# Edits to an antibody Fv modelled against a UPF0033 domain-containing protein

The target is a UPF0033 domain-containing protein from Hyphomicrobiales: MPVDADPGKPGSEQPDSDQPDSDLPRLLDLKGLKCPLPALHTRRALERATPGQRFEVVCTDPMAVIDIPHLVRQLGDIVESSERRAVELVFRIRKA

The starting Fv, numbered sequentially along each chain: VH: QVQLQESGPGLVAPSQSLSITCTVSGFSLTKYDVNWVRQPPGKGLEWLGMIEPDGKTDYNSALKSRLSISKDNSKSQVFLKMNSLHTDDTARYYCAREKDLALKYWGQGTTVTVSS VL: DIVLTQSPASLSASVGETVTITCRASGNVRNYLAWYQQKQGKSPQLLVYYVSMLADGVPSRFSGSGSGTQYSLKINSLQPDDFGSYYCQHDGAGVTFGGGTKLEIK

Backbone model:
């Protein structure tokens, strides 16, 4: 599984190359946001996403430990992992 | 502080191409998307498209065949290209960045006149 | 492909009055709806996002409401600085703006 350190797609900013690499997670930096905003941002991102798109969702609101996995599963999408990094909650999710 | 500034050609002839550059500061293009919006004189706002941090683009479906958005993350620049110009493409062109589920930060815009 | 229809297209009101501008969506926008103010010759400024959340620095005399397909922006106690155009906006499969409402202060 590729991570953001994978350099395998040079020139990815070209105008006609609008096919995203679905193996690279998109960062949703939601640090500092309080309920309900982290869930609202995550929902919109998943509703726009194509199948297989991955996201790394980073939050500081403690309610995210409940809100984000609940939302993702309610939408029928996938929580691949969750972890705590000091004050940060990190969720890796994928559009089904 | 977040700033966006558009730079464009001013006057362009019909059938030619438009190129506009949005130069940003105070944030990274690897973390935030940038949207393009235009406004014909005396008329409303029309969204043109956007480019995401990973380079994925999305376009107004009515204009998609003529539009291309790209960026250079290292130069903090986003580019809008529009082909096959008509006089109806005369407008003020804005770039804007999202915050809070909406377009919070806007450039001052640049006027492009399409005229022979 | 969501269409946003604003009404009225224009209105005039006096300083101190309360006005309401409406935005009707052709389909359910799931409350992802924002309002912008644009003064003559200037860039749009965000007023309200997610129906009713005020953007930073926006006075509380502005308020948004609505759900489903019907949304409103209310401006209490109009000030001279409130004249200009107002736009609703939905962010779904793309970004869509309403046609605008021009507010003139008598």
């Amino acid at each position: 599984m590729p991570v953001d350190a994978d350099p395998g797609k040079p020139g990815s900013e070209q105008p006609d190359s609008d096919q995203p690499d679905s193996d690279l997670p998109r960062l949703l930096d939601l640090k500092g946001l309080k309920c309900p905003l982290p869930a609202l941002h995550t929902r919109r991102a998943l509703e726009r996403a194509t199948p297989g798109q991955r996201f790394e969702v980073v939050c500081t609101d403690p309610m995210a430990v409940i809100d984000i996995p609940h939302l993702v599963r309610q939408l029928g999408d996938i929580v691949e992992s969750s972890e705590r990094r000091a004050v940060e909650l990190v969720f890796r999710i994928r559009k089904a | 502080q977040v700033q966006l500034q558009e730079s464009g050609p001013g006057l362009v002839a019909p059938s030619q191409s438009l190129s506009i550059t949005c130069t940003v500061s105070g944030f990274s293009l690897t973390k935030y998307d940038v949207n393009w919006v235009r406004q014909p004189p005396g008329k409303g706002l029309e969204w043109l498209g956007m480019i995401e941090p990973d380079g994925k683009t999305d376009y107004n479906s009515a204009l998609k065949s003529r539009l291309s958005i790209s960026k250079d993350n290292s130069k903090s620049q986003v580019f809008l290209k529009m082909n096959s110009l008509h006089t109806d493409d005369t407008a003020r062109y804005y770039c804007a960045r999202e915050k809070d589920l909406a377009l919070k930060y806007w450039g001052q815009g640049t006027t492009v006149t399409v005229s022979s | 492909d969501i269409v946003l229809t604003q009404s009225p297209a224009s209105l005039s009101a006096s300083v101190g009055e309360t006005v309401t501008i409406t935005c009707r969506a052709s389909g359910n926008v799931r409350n992802y709806l924002a309002w912008y103010q644009q003064k003559q010759g200037k860039s749009p400024q965000l007023l309200v996002y997610y129906v009713s959340m005020l953007a930073d620095g926006v006075p509380s005399r502005f308020s948004g409401s609505g759900s489903g397909t019907q949304y409103s922006l209310k401006i209490n106690s109009l000030q001279p600085d409130d004249f200009g155009s107002y736009y609703c906006q939905h962010d779904g499969a793309g970004v869509t703006f309403g046609g605008g409402t021009k507010l003139e202060i008598k």

All structures and outcomes are computed predictions, and none has been confirmed by experiment.

## CDR-L1, CDR-L3, CDR-H1 and CDR-H2

The change of VL arginine 30 to histidine seems, in the prediction, to help. Arg30 forms a salt bridge with target Glu47 but also lies near the positive charge of target Arg43. The shorter, mostly neutral histidine only grazes these residues, so relief from repulsion may outweigh the lost bridge. Elsewhere, VH Lys31 pairs with target Asp29. This design becomes the running best.

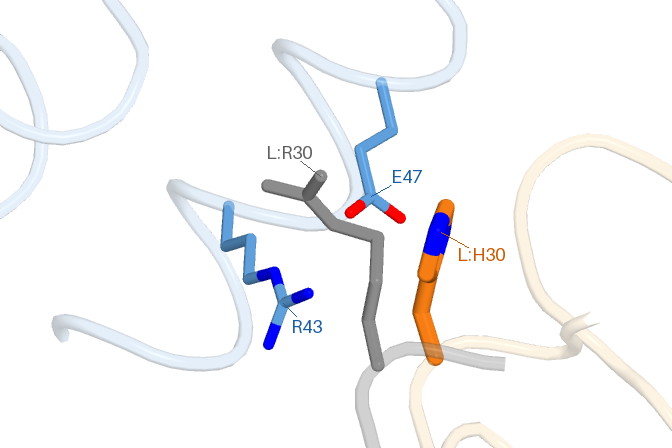
VL arginine 30 (gray) to histidine (orange), with target Arg43 and Glu47 (blue). Dashes in these pictures mark polar contacts in a single prediction; some don't hold up in repeat predictions, and the text doesn't count them.

Carrying VH threonine 30 to lysine, VH proline 53 to glycine and VL glycine 92 to leucine, the binder is predicted to bind far worse than the running best. VL Leu92 rests against target Arg44 and Glu47, but the glycine's backbone hydrogen bond to target Arg48 disappears. VH Lys30 only brushes target Glu13, and VH position 53 stays clear of the target. The Fv moves and the VH Lys31 salt bridge breaks. No single edit can be blamed, and none is kept.

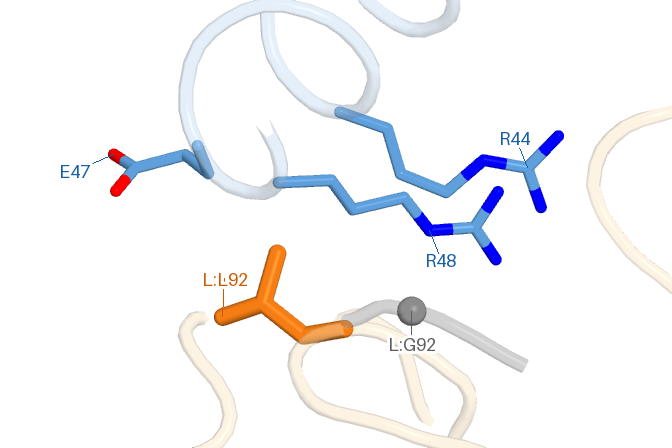
VL glycine 92 to leucine, with target Arg44, Glu47 and Arg48.

The next trial assesses VH aspartate 58 to leucine, and predicted binding is much weaker than that of the running best. The aspartate has no lasting contact, whereas leucine lies against target Arg48. As the Fv resettles, it loses the VH Lys31 salt bridge but gains contacts, including a bridge from VH Asp33 to target Arg44. These changes do not explain so large a loss, and the edit is dropped.

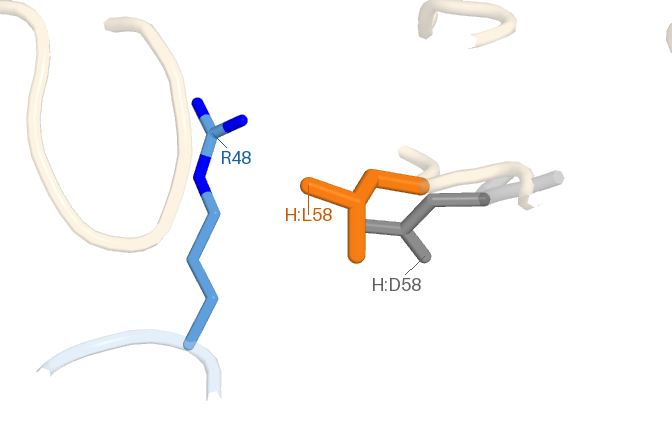
VH aspartate 58 to leucine, with target Arg48.

Together, VH aspartate 54 to tyrosine, VH aspartate 58 to leucine and VL aspartate 91 to asparagine improve predicted binding. VH Tyr54 gives up a salt bridge with target Arg26 to lie against Arg26 and Leu27, hydrogen bonding to the Leu27 backbone. VL Asn91 replaces salt bridges to target Arg44 and Arg48 with hydrogen bonds, and VH Leu58 just reaches Arg48. The Fv adjusts, bringing VL His30 against target Arg43 and separating VH Lys31 from target Asp29.

Credit cannot be divided among the edits, but Leu58, costly alone, is tolerated in this company. All three enter the running best.

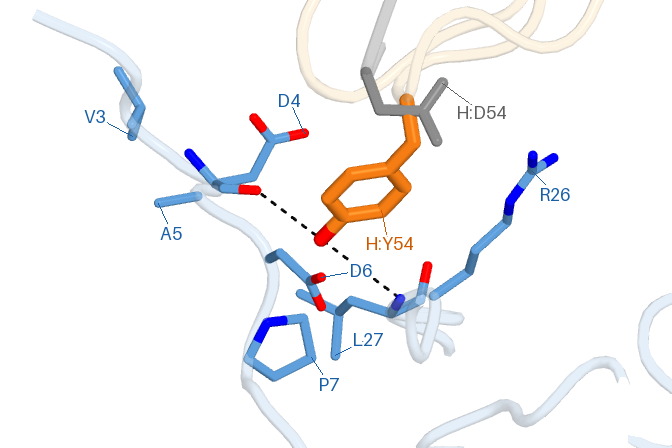
VH aspartate 54 to tyrosine, with target Arg26, Leu27 and the stretch from Val3 to Pro7.

## CDR-H3, CDR-H1 and CDR-L3

The changes of VH threonine 30 to isoleucine, VH glutamate 98 to glycine and VL glycine 92 to isoleucine seem to hurt predicted binding severely. The variant cannot be placed reliably on the target, so its contacts are unknown. In the running best, VH Glu98 forms a salt bridge with target Arg44, and the VL Gly92 backbone bonds to target Arg48. Disturbing either could matter, but the trial does not separate the edits, and all are discarded.

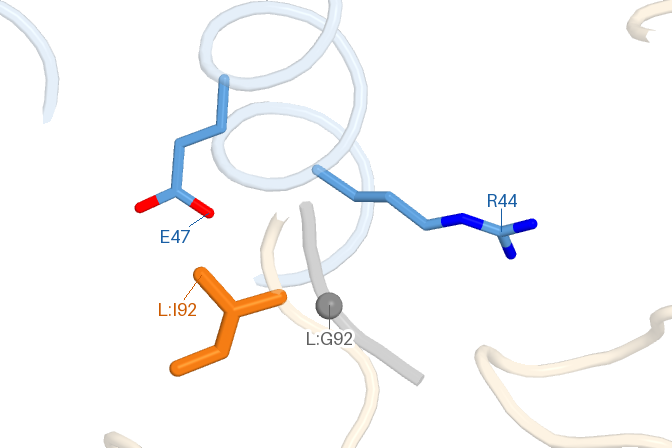
VL glycine 92 to isoleucine, with target Arg44 and Glu47.

Carrying VH threonine 30 to lysine alone, the binder is expected to bind like the running best. Neither side chain makes a persistent contact, and the edit is not adopted. Although the background now differs, this suggests that the other edits drove the loss in the second trial.

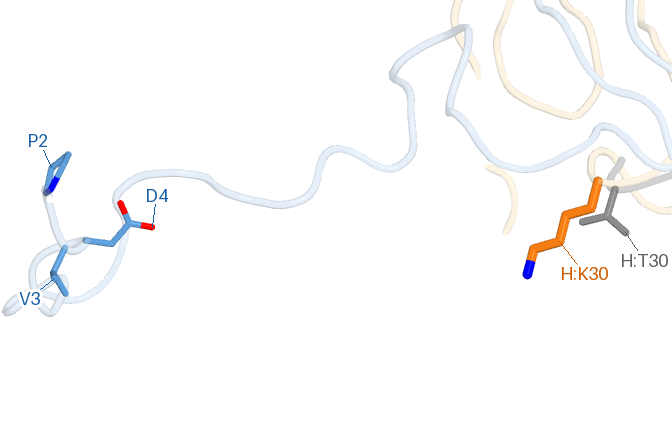
VH threonine 30 to lysine, with target Pro2, Val3 and Asp4.

For the variant with VH leucine 101 to asparagine, computed binding is far weaker than that of the running best. Leucine nestles against Leu40, His41 and Arg44 on a target helix. Asparagine keeps only Arg44, to which it hydrogen bonds. New polar links, from VH Asp33 to target Arg44 and VH Asp100 to target His41, apparently cannot replace the nonpolar fit. Leucine stays.

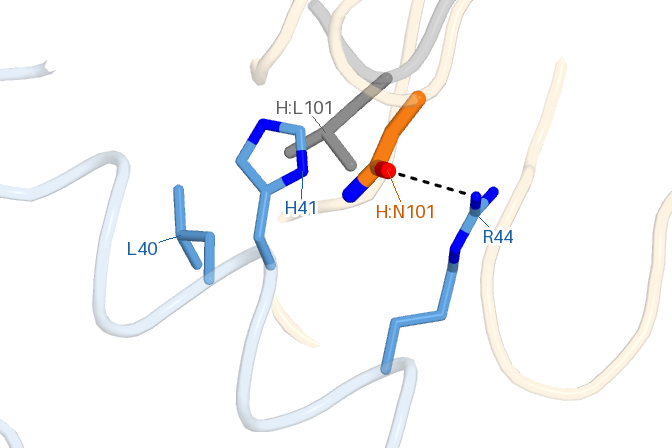
VH leucine 101 to asparagine, with target Leu40, His41 and Arg44 and the earlier binder overlaid on the new pose.

Changing VH leucine 101 to glycine sharply weakens predicted binding. Without a side chain, the position loses target Leu40 and scarcely meets His41 and Arg44. The VL Asn91 backbone also loses its hydrogen bond to target Arg44. Leucine probably fills space that helps seat the Fv, and it is retained.

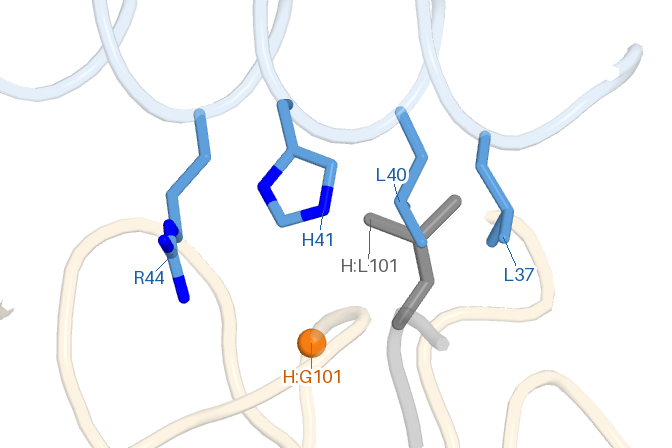
VH leucine 101 to glycine, with target Leu37, Leu40, His41 and Arg44.

## CDR-L3 and the heavy-chain loops

The change of VL asparagine 91 to glycine seems to do nothing to predicted binding. The side-chain hydrogen bonds to target Arg44 and Arg48 vanish, as does the bond from VL His30 to target Arg43. The backbone bond to Arg44 survives, suggesting that the main chain matters more here than the amide. The running best keeps asparagine.

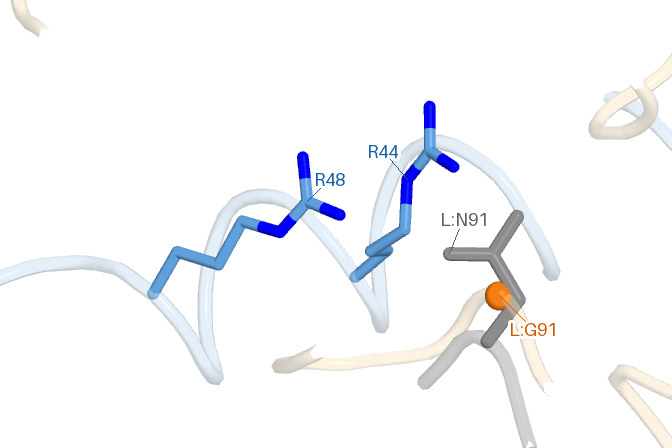
VL asparagine 91 to glycine, with target Arg44 and Arg48.

With VH threonine 30 to asparagine, the binder is modelled as binding about as well as the running best. Like threonine and lysine, asparagine finds no regular partner on the target, as expected of a position outside the main interface. The edit is set aside.

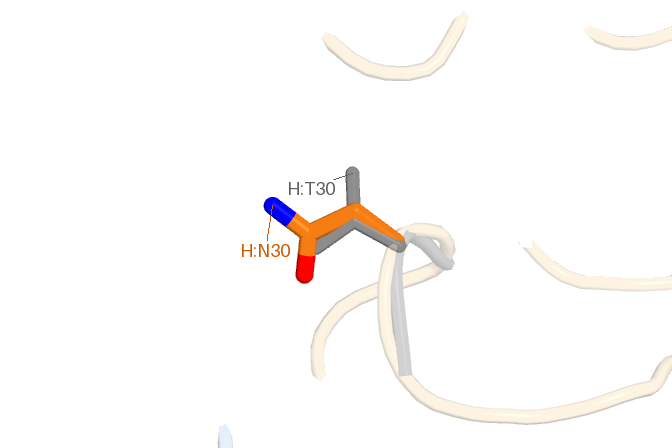
VH threonine 30 to asparagine, with the earlier binder overlaid on the new pose and no target residue near enough to draw.

The variant assessed next has VL alanine 93 to methionine, and its predicted binding is on par with that of the running best. Alanine skims target Glu47 and Arg48, while methionine extends along Glu47. A nonpolar chain may gain little from this charged surface, and alanine remains.

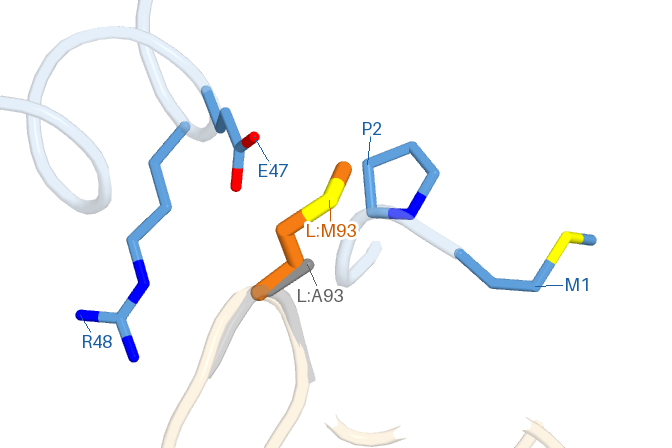
VL alanine 93 to methionine, with target Met1, Pro2, Glu47 and Arg48 and the earlier binder overlaid on the new pose.

Changing VH leucine 101 to tyrosine greatly weakens predicted binding. Tyrosine still meets target Leu40, His41 and Arg44, and adds hydrogen bonds to His41, including its backbone. The contacts alone therefore do not explain the loss. The Fv moves, and the larger, flat ring may fit less well than branched leucine. The edit is rejected.

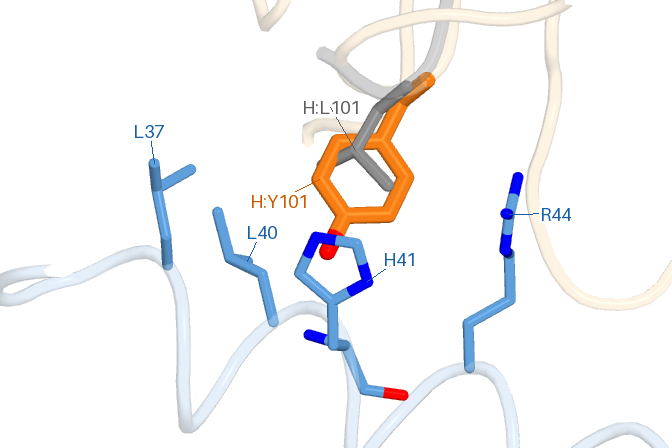
VH leucine 101 to tyrosine, with target Leu37, Leu40, His41 and Arg44 and the earlier binder overlaid on the new pose.

The change of VH tyrosine 54 to serine seems to leave predicted binding much as it is. Serine loses the contacts with target Arg26 and Leu27, including the backbone hydrogen bond. The ring thus appears dispensable and is unlikely by itself to explain the fourth trial's gain. Tyrosine nevertheless stays.

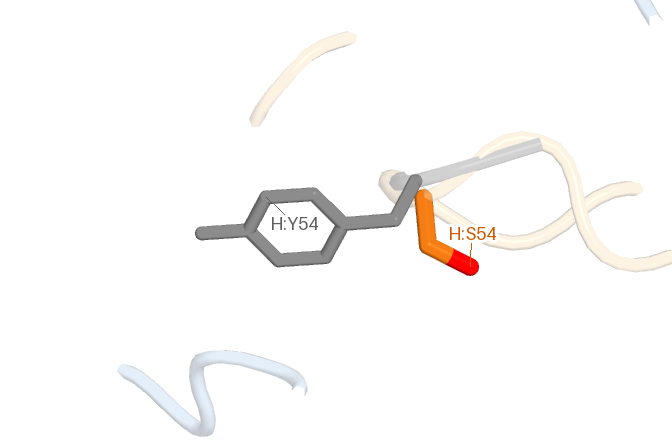
VH tyrosine 54 to serine, with the earlier binder overlaid on the new pose and no target residue near enough to draw.

## The loops around target Leu37 and Leu40

Carrying VH aspartate 100 to asparagine, the binder is predicted to bind better than the running best. Aspartate makes only glancing contact with target Leu37 and His41, whereas asparagine settles against Leu37. The two are similar in size, so the likely advantage is that a neutral amide gives up water more easily than a carboxylate beside a nonpolar residue. This design becomes the running best.

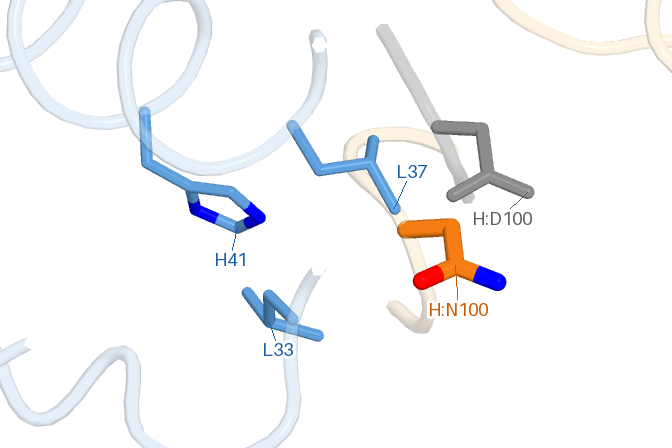
VH aspartate 100 to asparagine, with target Leu33, Leu37 and His41.

For the variant with VH leucine 101 to arginine, modelled binding is weaker than that of the running best. The Fv docks differently: arginine leaves target Leu40, His41 and Arg44 for Leu24, Pro25 and Arg26, where it still meets a positive charge. A long cation probably suits the original site beside Arg44 poorly. Leucine is kept.

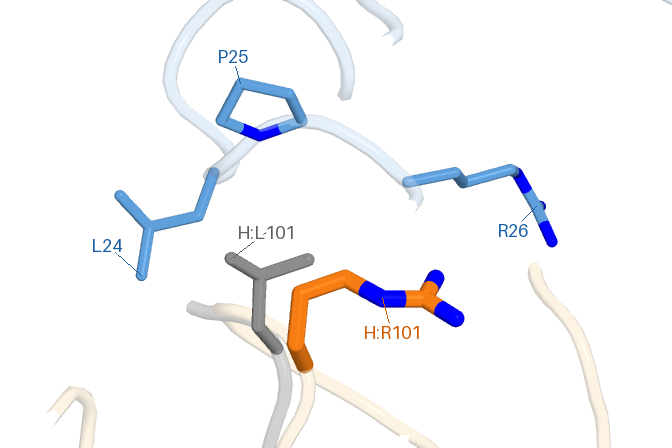
VH leucine 101 to arginine, with target Leu24, Pro25 and Arg26 and the earlier binder overlaid on the new pose.

Changing VL tyrosine 32 to isoleucine weakens predicted binding. Tyrosine spans target Leu40, Arg43 and Arg44 and hydrogen bonds to the Leu40 backbone, while isoleucine retains only nonpolar contact with Leu40. VL Met53 also leaves target Pro36, and VL Asn91 trades its backbone bond for side-chain contacts. The ring's breadth, its hydroxyl or both probably matter, and tyrosine stays.

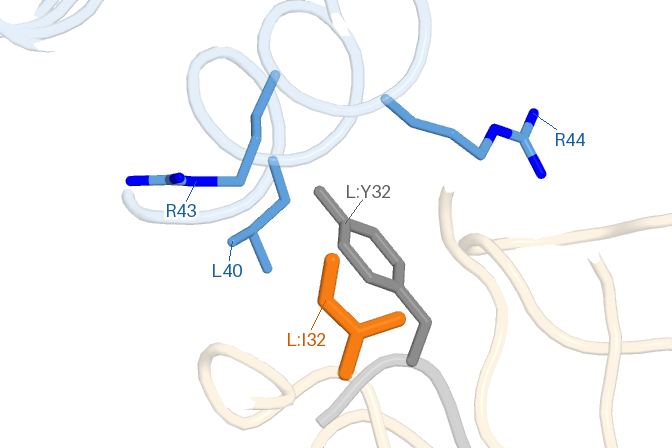
VL tyrosine 32 to isoleucine, with target Leu40, Arg43 and Arg44.

The change of VH leucine 101 to lysine seems to hurt predicted binding badly. No dependable arrangement of the complex emerges, so new contacts cannot be described. In leucine's place, lysine would bring a positive charge against target Leu40 and near Arg44, a plausible source of the loss. The edit is discarded.

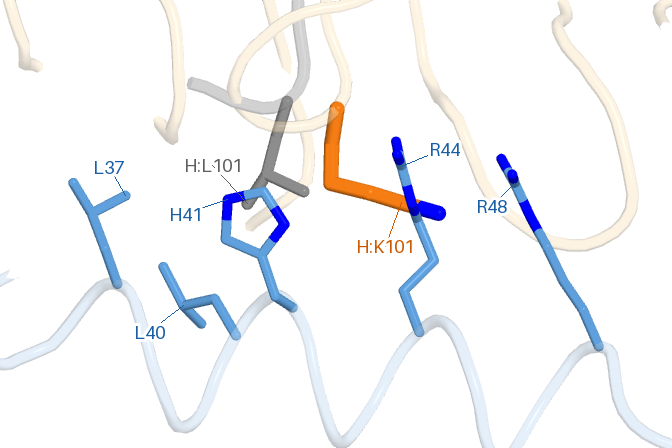
VH leucine 101 to lysine, laid onto the earlier design's pose, with target Leu37, Leu40, His41, Arg44 and Arg48.

Carrying VL tyrosine 50 to phenylalanine, the binder is expected to bind like the running best. Both rings lie against target Leu40, so the hydroxyl appears to add little. The edit is not carried forward.

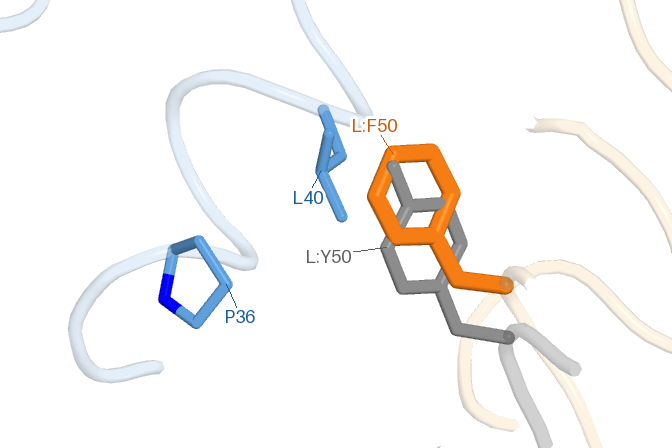
VL tyrosine 50 to phenylalanine, with target Pro36 and Leu40.

## The interface as a whole

The best design overall comes from the fourteenth trial and carries VH Tyr54, Leu58 and Asn100 with VL His30 and Asn91. Its interface is modelled with confidence, and its predicted binding is far better than that of the starting Fv.

Its sequence is: VH: QVQLQESGPGLVAPSQSLSITCTVSGFSLTKYDVNWVRQPPGKGLEWLGMIEPYGKTLYNSALKSRLSISKDNSKSQVFLKMNSLHTDDTARYYCAREKNLALKYWGQGTTVTVSS VL: DIVLTQSPASLSASVGETVTITCRASGNVHNYLAWYQQKQGKSPQLLVYYVSMLADGVPSRFSGSGSGTQYSLKINSLQPDDFGSYYCQHNGAGVTFGGGTKLEIK

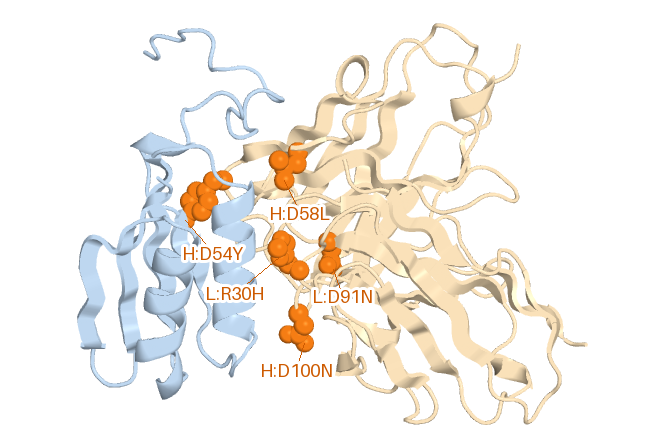
The final complex, with the target pale blue, the binder pale orange and side chains that differ from the start as orange spheres.

The predictions favor a binder centered on target Leu40, His41 and Arg44, flanked by Leu37, Arg43 and Arg48. VH position 101 calls for a branched, nonpolar side chain: leucine outperforms every smaller, polar, aromatic or positive replacement tried. VL position 32 favors tyrosine over isoleucine, while either tyrosine or phenylalanine serves at VL position 50.

At the edges, the predictions favor neutral asparagine at VH position 100 beside target Leu37, and histidine over arginine at VL position 30 beside target Arg43. The VH Glu98 salt bridge to target Arg44 and the backbone bonds from VL positions 91 and 92 to Arg44 and Arg48 look worth preserving, though none is tested in isolation. VH positions 30 and 54 and the side chains at VL positions 91 and 93 tolerate the single edits tried.

The predictions argue against charge beside the target's leucines, positive side chains near its arginines, and VH Leu58 without its companion edits. Added hydrogen bonds do not appear to make up for a poorer fit against the helix.